Antibody Fv variants against UPF0102 protein EV216_10684

Target, UPF0102 protein EV216_10684 from Alphaproteobacteria: MSGTVGFHAGLSAEDSVARGYERRGLAIAARRWRGRAGEIDLIAREGDEVIFVEVKQSRSFARAAERITPRQAARIMAAAQEFLDGEPRGQLTDIRFDVALVDGMGRVEILENAFAA

Starting Fv, with heavy (HC) and light (LC) chains each numbered sequentially: VH: EVQLVQSGAEVKKPGSSVKVSCKASGYDITYYVIHWVRQAPGQGLEWIGEIIPMFGTTKYNQKFKDRATLTVDKSTSTAYMELSSLRSEDTAVYYCARIPYGDASKGMDVWGQGTLVTVSS VL: DIQMTQSPSSVSASVGDRVTITCKASQSIDSVLAWYQQKPGKSPKLLIYKGGNLQSGVPSRFSDSGSGTDFTLTISSLQPEDFATYFCQQYSSYPLTFGGGTKVEIK

Predicted starting complex, target first:
Amino acid sequence: MSGTVGFHAGLSAEDSVARGYERRGLAIAARRWRGRAGEIDLIAREGDEVIFVEVKQSRSFARAAERITPRQAARIMAAAQEFLDGEPRGQLTDIRFDVALVDGMGRVEILENAFAA
Amino acid sequence: EVQLVQSGAEVKKPGSSVKVSCKASGYDITYYVIHWVRQAPGQGLEWIGEIIPMFGTTKYNQKFKDRATLTVDKSTSTAYMELSSLRSEDTAVYYCARIPYGDASKGMDVWGQGTLVTVSS
Amino acid sequence: DIQMTQSPSSVSASVGDRVTITCKASQSIDSVLAWYQQKPGKSPKLLIYKGGNLQSGVPSRFSDSGSGTDFTLTISSLQPEDFATYFCQQYSSYPLTFGGGTKVEIK
């Protein structure tokens, strides 16, 4: 209960993002997937491609659009590597790292390949 | 400028080992997978293995599994390939190359200049 | 292991010619194939990656076609700088494997 704000009705930020991917025809493979290196907010699939999603929520998209820090990217990439060990093609699996922005009105914007170097 | 710069040519005797270095500059090595590939004189390319620098995790071509060791020193942005129990057929140019981690759909977009390893008595 | 068979092993051609190079996989690799160009004494240079996508900075005269097991690299109008050896490479499954190469030479 500690650190949990009282979300008793409506969609969470993660639910809103998941619905956003589903409307695009993608399946949700996992939510809040926990690996040794950390947690991945959402994992989606489009065919054989696996998409690792970091959900960022703020009062506005401008604030939500903060870049993923190198430390955050490393954590997510490490957890992704752990997830991929269970996939048929392992580390050869096509993957993408997205950032999903959620504003104070529950609107969702998906930034594809947001970890590009 | 994005570069992979490899160590110089080596002449080795059968049964010895060689360690080739590959220094990355102009980009963050933790966002890429480093692959090692060799090319014997007048022949094609052969994949040795890969290392993910962020984690130090490796995957080897089974042919080299017991002789090759891939490592990385993140503090110097340098990857290493060590090949032991050298034979004359290991004479080749050894390359390092990168593929973006998280975008395995891309090919090996940057290659080192190659390191000639000659194994002869 | 997936074997990659390239043909022909060499091609004699003139500037302006259309050159085709084929690459056949021993089992389906979908479209998970790359093409590389290598000049004497130089490291390979990526031309095309998965799905026939052209690498940034590579001229549009290079293209590929195919999926599954049969792939073709086409150089639509050969230029002087295109005389080189070309390799295909699959990365659909481990170990990563390359074709034997095709040398494109001046006629």
């Amino acid at each position: 209960m500690s650190g949990t704000v009282g979300f008793h009705a409506g969609l969470s930020a993660e639910d809103s993002v998941a619905r956003g991917y589903e409307r695009r025809g993608l399946a949700i493979a996992a939510r809040r997937w926990r690996g040794r290196a950390g947690e991945i907010d959402l994992i989606a699939r489009e065919g054989d491609e696996v998409i690792f999603v970091e959900v960022k929520q703020s009062r506005s998209f401008a604030r939500a659009a903060e870049r993923i820090t190198p430390r955050q990217a490393a954590r997510i990439m490490a957890a992704a590597q752990e997830f991929l060990d269970g996939e048929p093609r392992g580390q050869l699996t096509d993957i993408r790292f997205d950032v999903a922005l959620v504003d104070g009105m529950g609107r969702v914007e998906i930034l594809e390949n947001a970890f590009a170097a | 400028e994005v570069q992979l710069v490899q160590s110089g040519a080596e002449v080795k005797k059968p049964g010895s080992s060689v360690k080739v270095s590959c220094k990355a500059s102009g980009y963050d090595i933790t966002y890429y997978v480093i692959h090692w590939v060799r090319q014997a004189p007048g022949q094609g390319l052969e994949w040795i293995g890969e290392i993910i620098p962020m984690f130090g995790t490796t995957k080897y071509n089974q042919k080299f599994k017991d002789r090759a060791t891939l490592t990385v020193d993140k503090s110097t942005s340098t990857a290493y390939m060590e090949l032991s129990s050298l034979r004359s057929e290991d004479t080749a140019v050894y390359y390092c190359a990168r593929i973006p981690y998280g975008d395995a759909s891309k090919g090996m977009d940057v290659w080192g200049q190659g390191t000639l390893v000659t194994v002869s008595s | 292991d997936i074997q990659m068979t390239q043909s022909p092993s060499s091609v004699s051609a003139s500037v302006g010619d259309r050159v085709t190079i084929t690459c056949k996989a021993s089992q389906s690799i979908d479209s998970v194939l790359a093409w590389y160009q290598q000049k004497p004494g130089k490291s390979p240079k990526l031309l095309i990656y998965k799905g026939g996508n052209l690498q940034s900075g590579v001229p549009s005269r290079f293209s590929d076609s195919g999926s599954g097991t049969d792939f073709t690299l086409t150089i639509s109008s050969l230029q002087p700088e295109d005389f080189a050896t070309y390799f295909c490479q699959q990365y659909s499954s481990y170990p990563l494997t390359f074709g034997g190469g095709t040398k494109v030479e001046i006629k």

All structures and binding outcomes here were computed, not measured.

The first variant combined HC I52→V, HC F55→D and LC Y94→V, which together were predicted to impair binding. In the starting design, HC I52 lay against target Q91, LC Y94 against target L92, and HC F55 across the target's helical residues M77, A78 and Q81. The variant could not be placed reliably, so its contacts were unknown. Shrinking two side chains and bringing a carboxylate to a largely nonpolar patch plausibly cost packing, but no single mutation could be blamed. The starting Fv remained the working design.

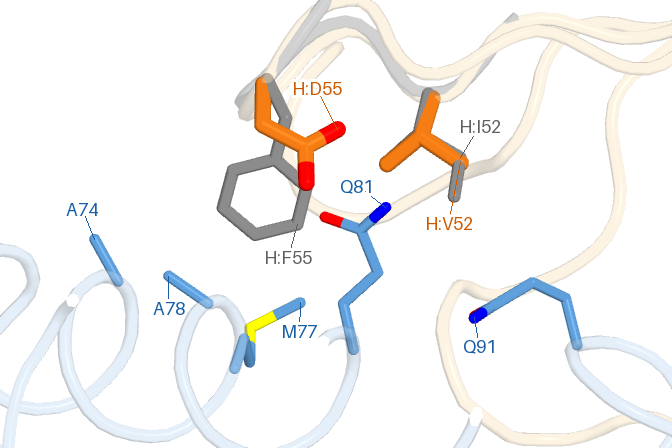
HC F55→D and HC I52→V laid onto the earlier pose, with old side chains gray, new ones orange, and target A74, M77, A78, Q81 and Q91 blue. In every panel, a dashed line is a polar contact in that particular model; the text goes by what most predictions agree on, which may be fewer bonds.

With HC D103→K, predicted binding rose sharply. The aspartate, in CDR-H3, had made no lasting contact with the target. The lysine formed a salt bridge with target E49 and a hydrogen bond to the backbone of target I95, both strand residues. Its neighbours engaged as well: HC Y101 packed against target I95, HC G102 made a backbone-to-backbone hydrogen bond with that residue, and the backbone of HC A104 bonded to target D94. A salt bridge from LC K50 to target D94 was lost. A long, positive side chain probably suited this acidic neighbourhood much better than a short, negative one, letting the loop settle against the strand. The mutation was carried forward.

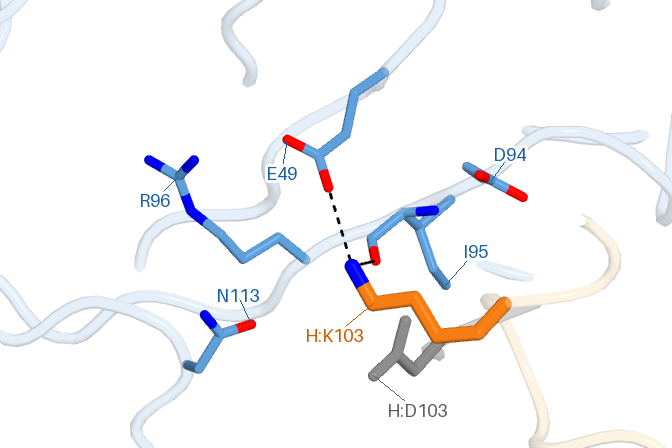
HC D103→K with target E49, D94, I95, R96 and N113.

The modelled affinity of the LC S92→Y variant came out about even with the working design. This CDR-L3 position hydrogen-bonded to target R89 through its backbone, so the bond survived the change of side chain. The tyrosine also packed against the arginine, apparently to little benefit, and serine stayed.

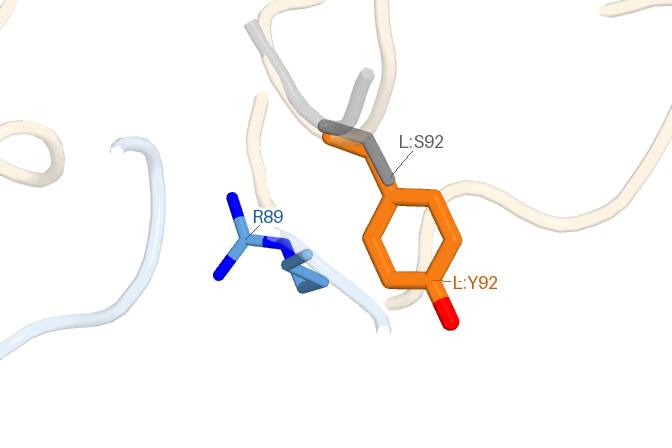
LC S92→Y with target R89.

For HC S105→D, LC V32→T and LC S93→T together, the prediction was weaker binding. HC S105, in CDR-H3, had hydrogen-bonded to target D94 through both backbone and side chain. Aspartate lost those bonds and set one negative charge beside another. The loop also lost the salt bridge from HC K103 to target E49, the packing of HC Y101 on target I95, and the bond from HC A104 to target D94. LC T32 only grazed target R89, where valine had packed, and LC position 93 remained marginal to target L92. Repulsion unsettling CDR-H3 was a likely cause, though it was not isolated. None of the mutations was kept.

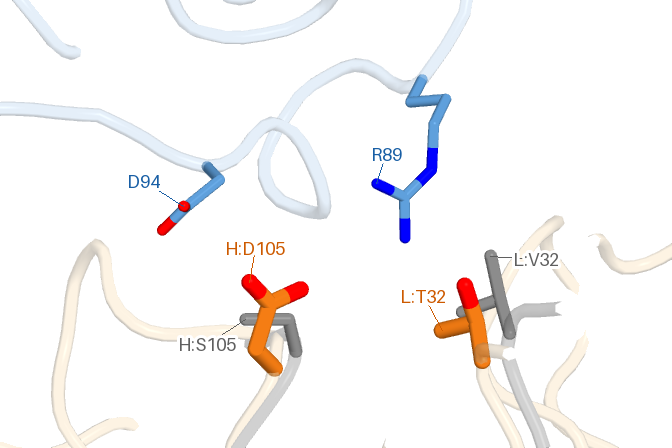
HC S105→D and LC V32→T with target R89 and D94.

The combination of HC Y101→F, LC S92→E and LC Y94→F appeared, in the computation, to impair binding. Both phenylalanines preserved the packing of the tyrosines they replaced, HC F101 on target I95 and LC F94 on target L92. LC E92 kept the backbone bond to target R89 and added packing and a salt bridge there. These contacts did not explain the decline, and the working design was left as it was.

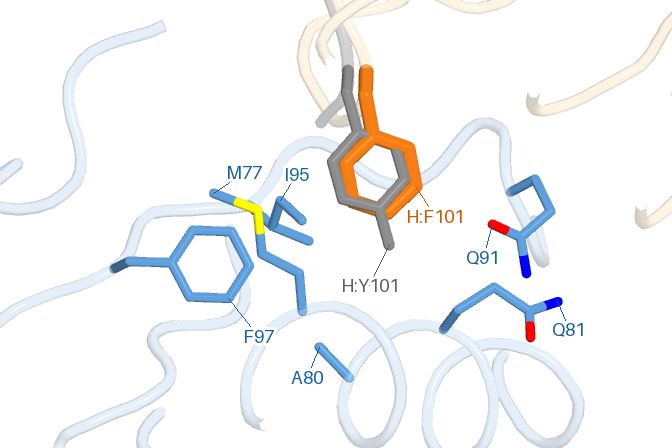
HC Y101→F with target M77, A80, Q81, Q91, I95 and F97.

Given HC Y31→H, predicted binding stayed about level. The CDR-H1 tyrosine had touched target M77, A116 and A117, of which the smaller histidine reached only A117. Meanwhile HC Y101 gained contact with target A117. Either that compensated or the lost packing mattered little. Tyrosine was retained.

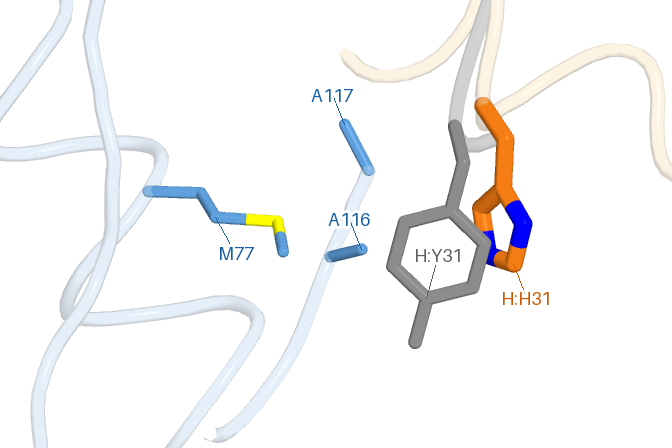
HC Y31→H with target M77, A116 and A117.

Set against the working design, the LC V32→Y variant came out ahead in computed affinity. Valine at this CDR-L1 position had simply rested against target R89. Tyrosine packed against both D48 and R89 in the target's loops and hydrogen-bonded to each, while an approach between the like charges of LC K50 and target R89 disappeared. A large ring with a polar tip seemed well suited to these charged residues, offering reach and hydrogen bonding that valine lacked. The mutation joined HC K103 in the working design.

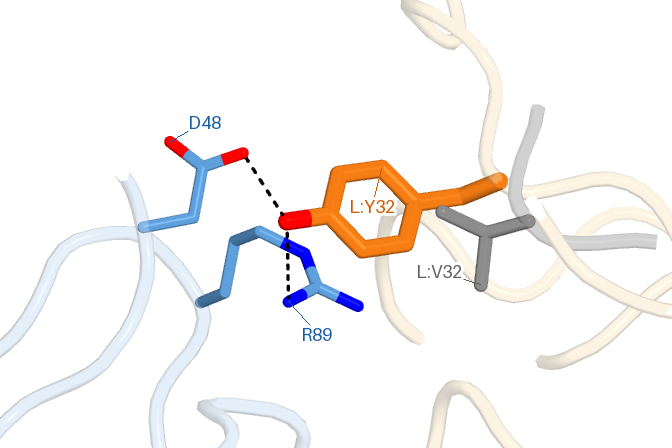
LC V32→Y with target D48 and R89.

For HC F55→P, the prediction was essentially unchanged binding. Phenylalanine had covered target M77, A78 and Q81, and proline retained only the alanine contact. Other CDR-H2 residues took up the helix, however: HC I52 packed against target Q81, and HC M54 met target A74 and made a backbone hydrogen bond to target Q81. This redistribution may have offset the missing aromatic ring. The working design kept phenylalanine.

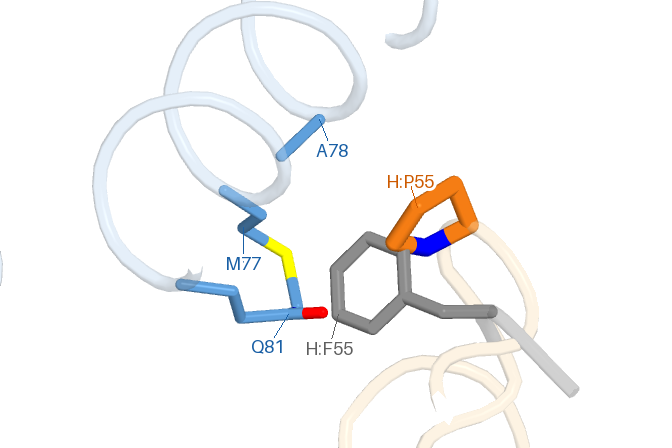
HC F55→P with target M77, A78 and Q81.

HC T57→H appeared to have little effect on modelled binding. The CDR-H2 threonine had hydrogen-bonded to target Q81, and histidine did the same while adding some packing. HC Y31 also gained contact with target M77. One polar side chain seemed to stand in for the other, and the mutation was not adopted.

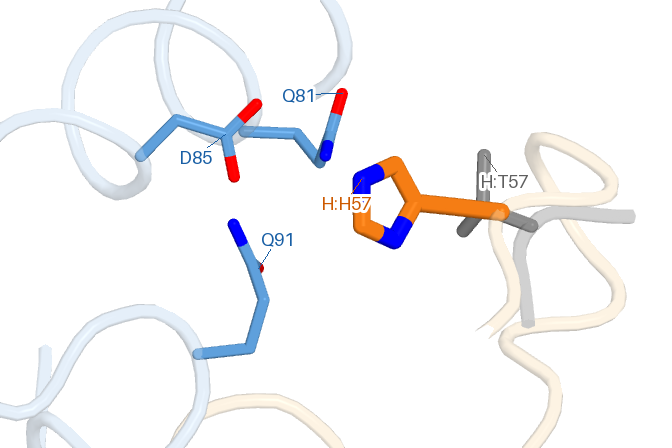
HC T57→H with target Q81, D85 and Q91.

Predicted binding held roughly steady with HC S105→T. Threonine, which shares serine's hydroxyl, preserved both the backbone and side-chain hydrogen bonds to target D94. Its extra bulk brought packing against that aspartate, though nonpolar contact with a charged residue probably offered little. Serine remained in place.

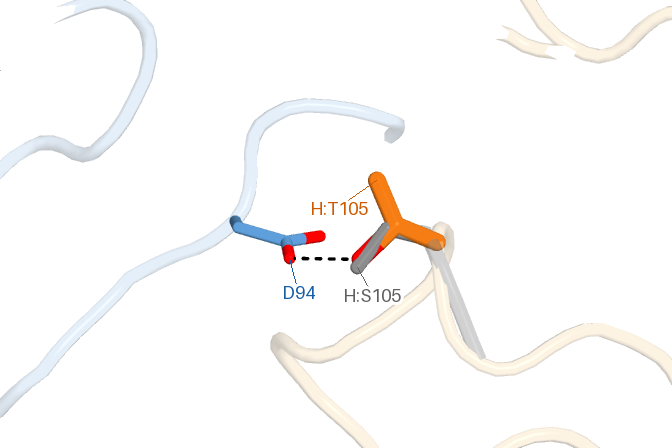
HC S105→T with target D94.

A variant carrying HC Y101→F, LC Y91→L and LC S92→Y surpassed the working design in computed affinity. HC F101 packed against target M77 as well as I95, a nonpolar setting that plausibly suited a ring without a hydroxyl. LC L91 and LC Y92 both kept their backbone bonds to target R89, and the new tyrosine also lay against it. In CDR-H1, HC Y31 gained contact with target M77 and HC Y32 with target A117. Credit belonged to the set, since LC S92→Y alone had been neutral earlier, HC Y101→F had been part of a poorer variant, and LC Y91→L had not been tested alone. All three were carried forward.

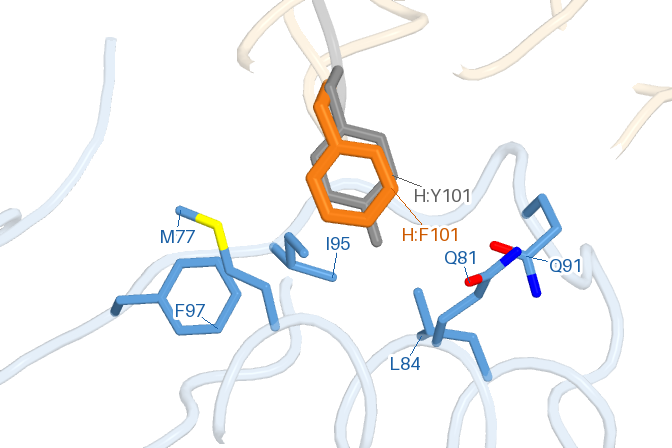
HC Y101→F with target M77, Q81, L84, Q91, I95 and F97.

For HC T57→A, HC S105→R and LC D30→L, the predicted result was weaker binding than the working design. HC R105 packed against target D94 and formed a salt bridge with it, but gave up serine's hydrogen bonds. LC L30 removed a like-charge pairing with target D48 while scarcely reaching it, and HC position 57 exchanged a glancing contact with target Q81 for one with target D85. Elsewhere, HC M54 and HC F55 left target M77, and HC Y32 left target A117. New contacts linked HC T30, I52 and M54 to target Q81, Q91 and A78, respectively. The lost packing and hydrogen bonds may have outweighed the better-matched charges, although the mutations' effects could not be separated. The variant was set aside.

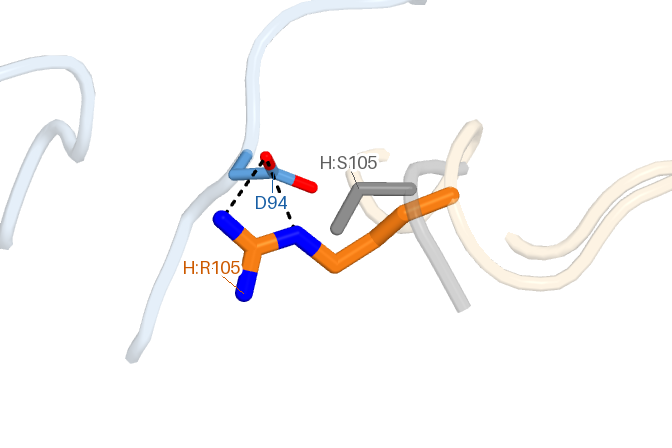
HC S105→R with target D94.

HC S105→H was predicted to make little difference to binding. Histidine kept a side-chain hydrogen bond to target D94 and packed against it, but the backbone bonds to that residue from HC positions 104 and 105 were lost. LC Y32 gained a hydrogen bond and packing with the same aspartate, perhaps making up the difference. The working design kept serine.

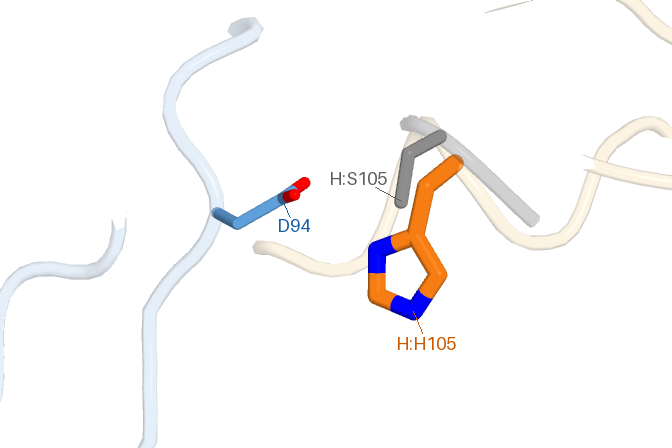
HC S105→H with target D94.

With HC I52→V alone, computed binding stayed about level. In the working design, this CDR-H2 isoleucine only brushed target Q81 and Q91, and valine brushed just the former. HC Y31 also lost its contact with target A117. There was probably little packing to lose at HC position 52, and the mutation was not kept. This hinted that HC F55→D or LC Y94→V had caused the first variant's decline, though the surrounding sequence had since changed.

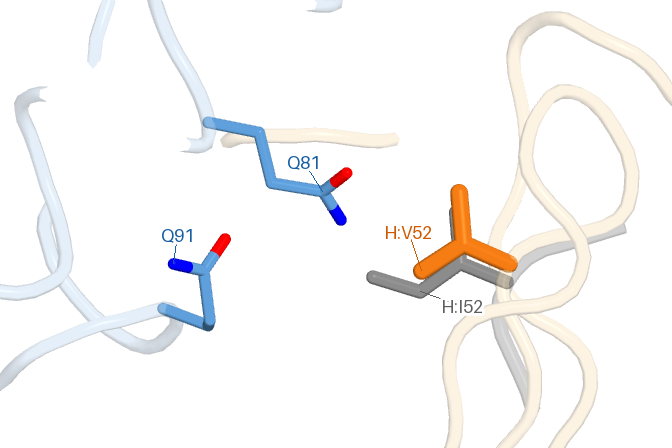
HC I52→V with target Q81 and Q91.

The best design overall carried HC Y101→F, HC D103→K, LC V32→Y, LC Y91→L and LC S92→Y. It was predicted to bind far better than the starting Fv, and its interface was modelled with confidence.

Final Fv: VH: EVQLVQSGAEVKKPGSSVKVSCKASGYDITYYVIHWVRQAPGQGLEWIGEIIPMFGTTKYNQKFKDRATLTVDKSTSTAYMELSSLRSEDTAVYYCARIPFGKASKGMDVWGQGTLVTVSS VL: DIQMTQSPSSVSASVGDRVTITCKASQSIDSYLAWYQQKPGKSPKLLIYKGGNLQSGVPSRFSDSGSGTDFTLTISSLQPEDFATYFCQQLYSYPLTFGGGTKVEIK

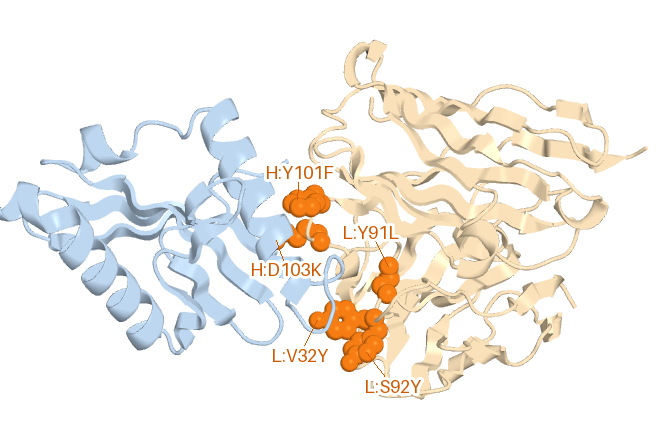
The whole final complex, with the target pale blue, the binder pale orange, and side chains that differ from the start as orange spheres.

Above all, the predictions favored a CDR-H3 lying along target D94 and I95. Lysine at HC 103, reaching target E49, gave the largest gain, accompanied by backbone bonds from HC G102 and HC A104. HC 105 was well served by an uncharged hydrogen-bonding partner for target D94, with serine, threonine and histidine about equal. The other gain traceable to one mutation was tyrosine at LC 32, spanning target D48 and R89. Phenylalanine at HC 101, against target M77 and I95, was favored in company with LC L91 and LC Y92, whose backbones held target R89.

Around this core, the favored design kept nonpolar or aromatic side chains at HC 31, 54 and 55 over target M77, and at LC 94 and 96 over target L92. HC 31, 52, 55 and 57 each tolerated a substitution without benefit. The predictions argued against aspartate at HC 103 and, less certainly because the mutations came in groups, against aspartate at HC 55, a charge of either sign at HC 105, and replacing LC Y94. An added salt bridge did not guarantee better predicted binding, since variants that gained one with target R89 or D94 still fell behind.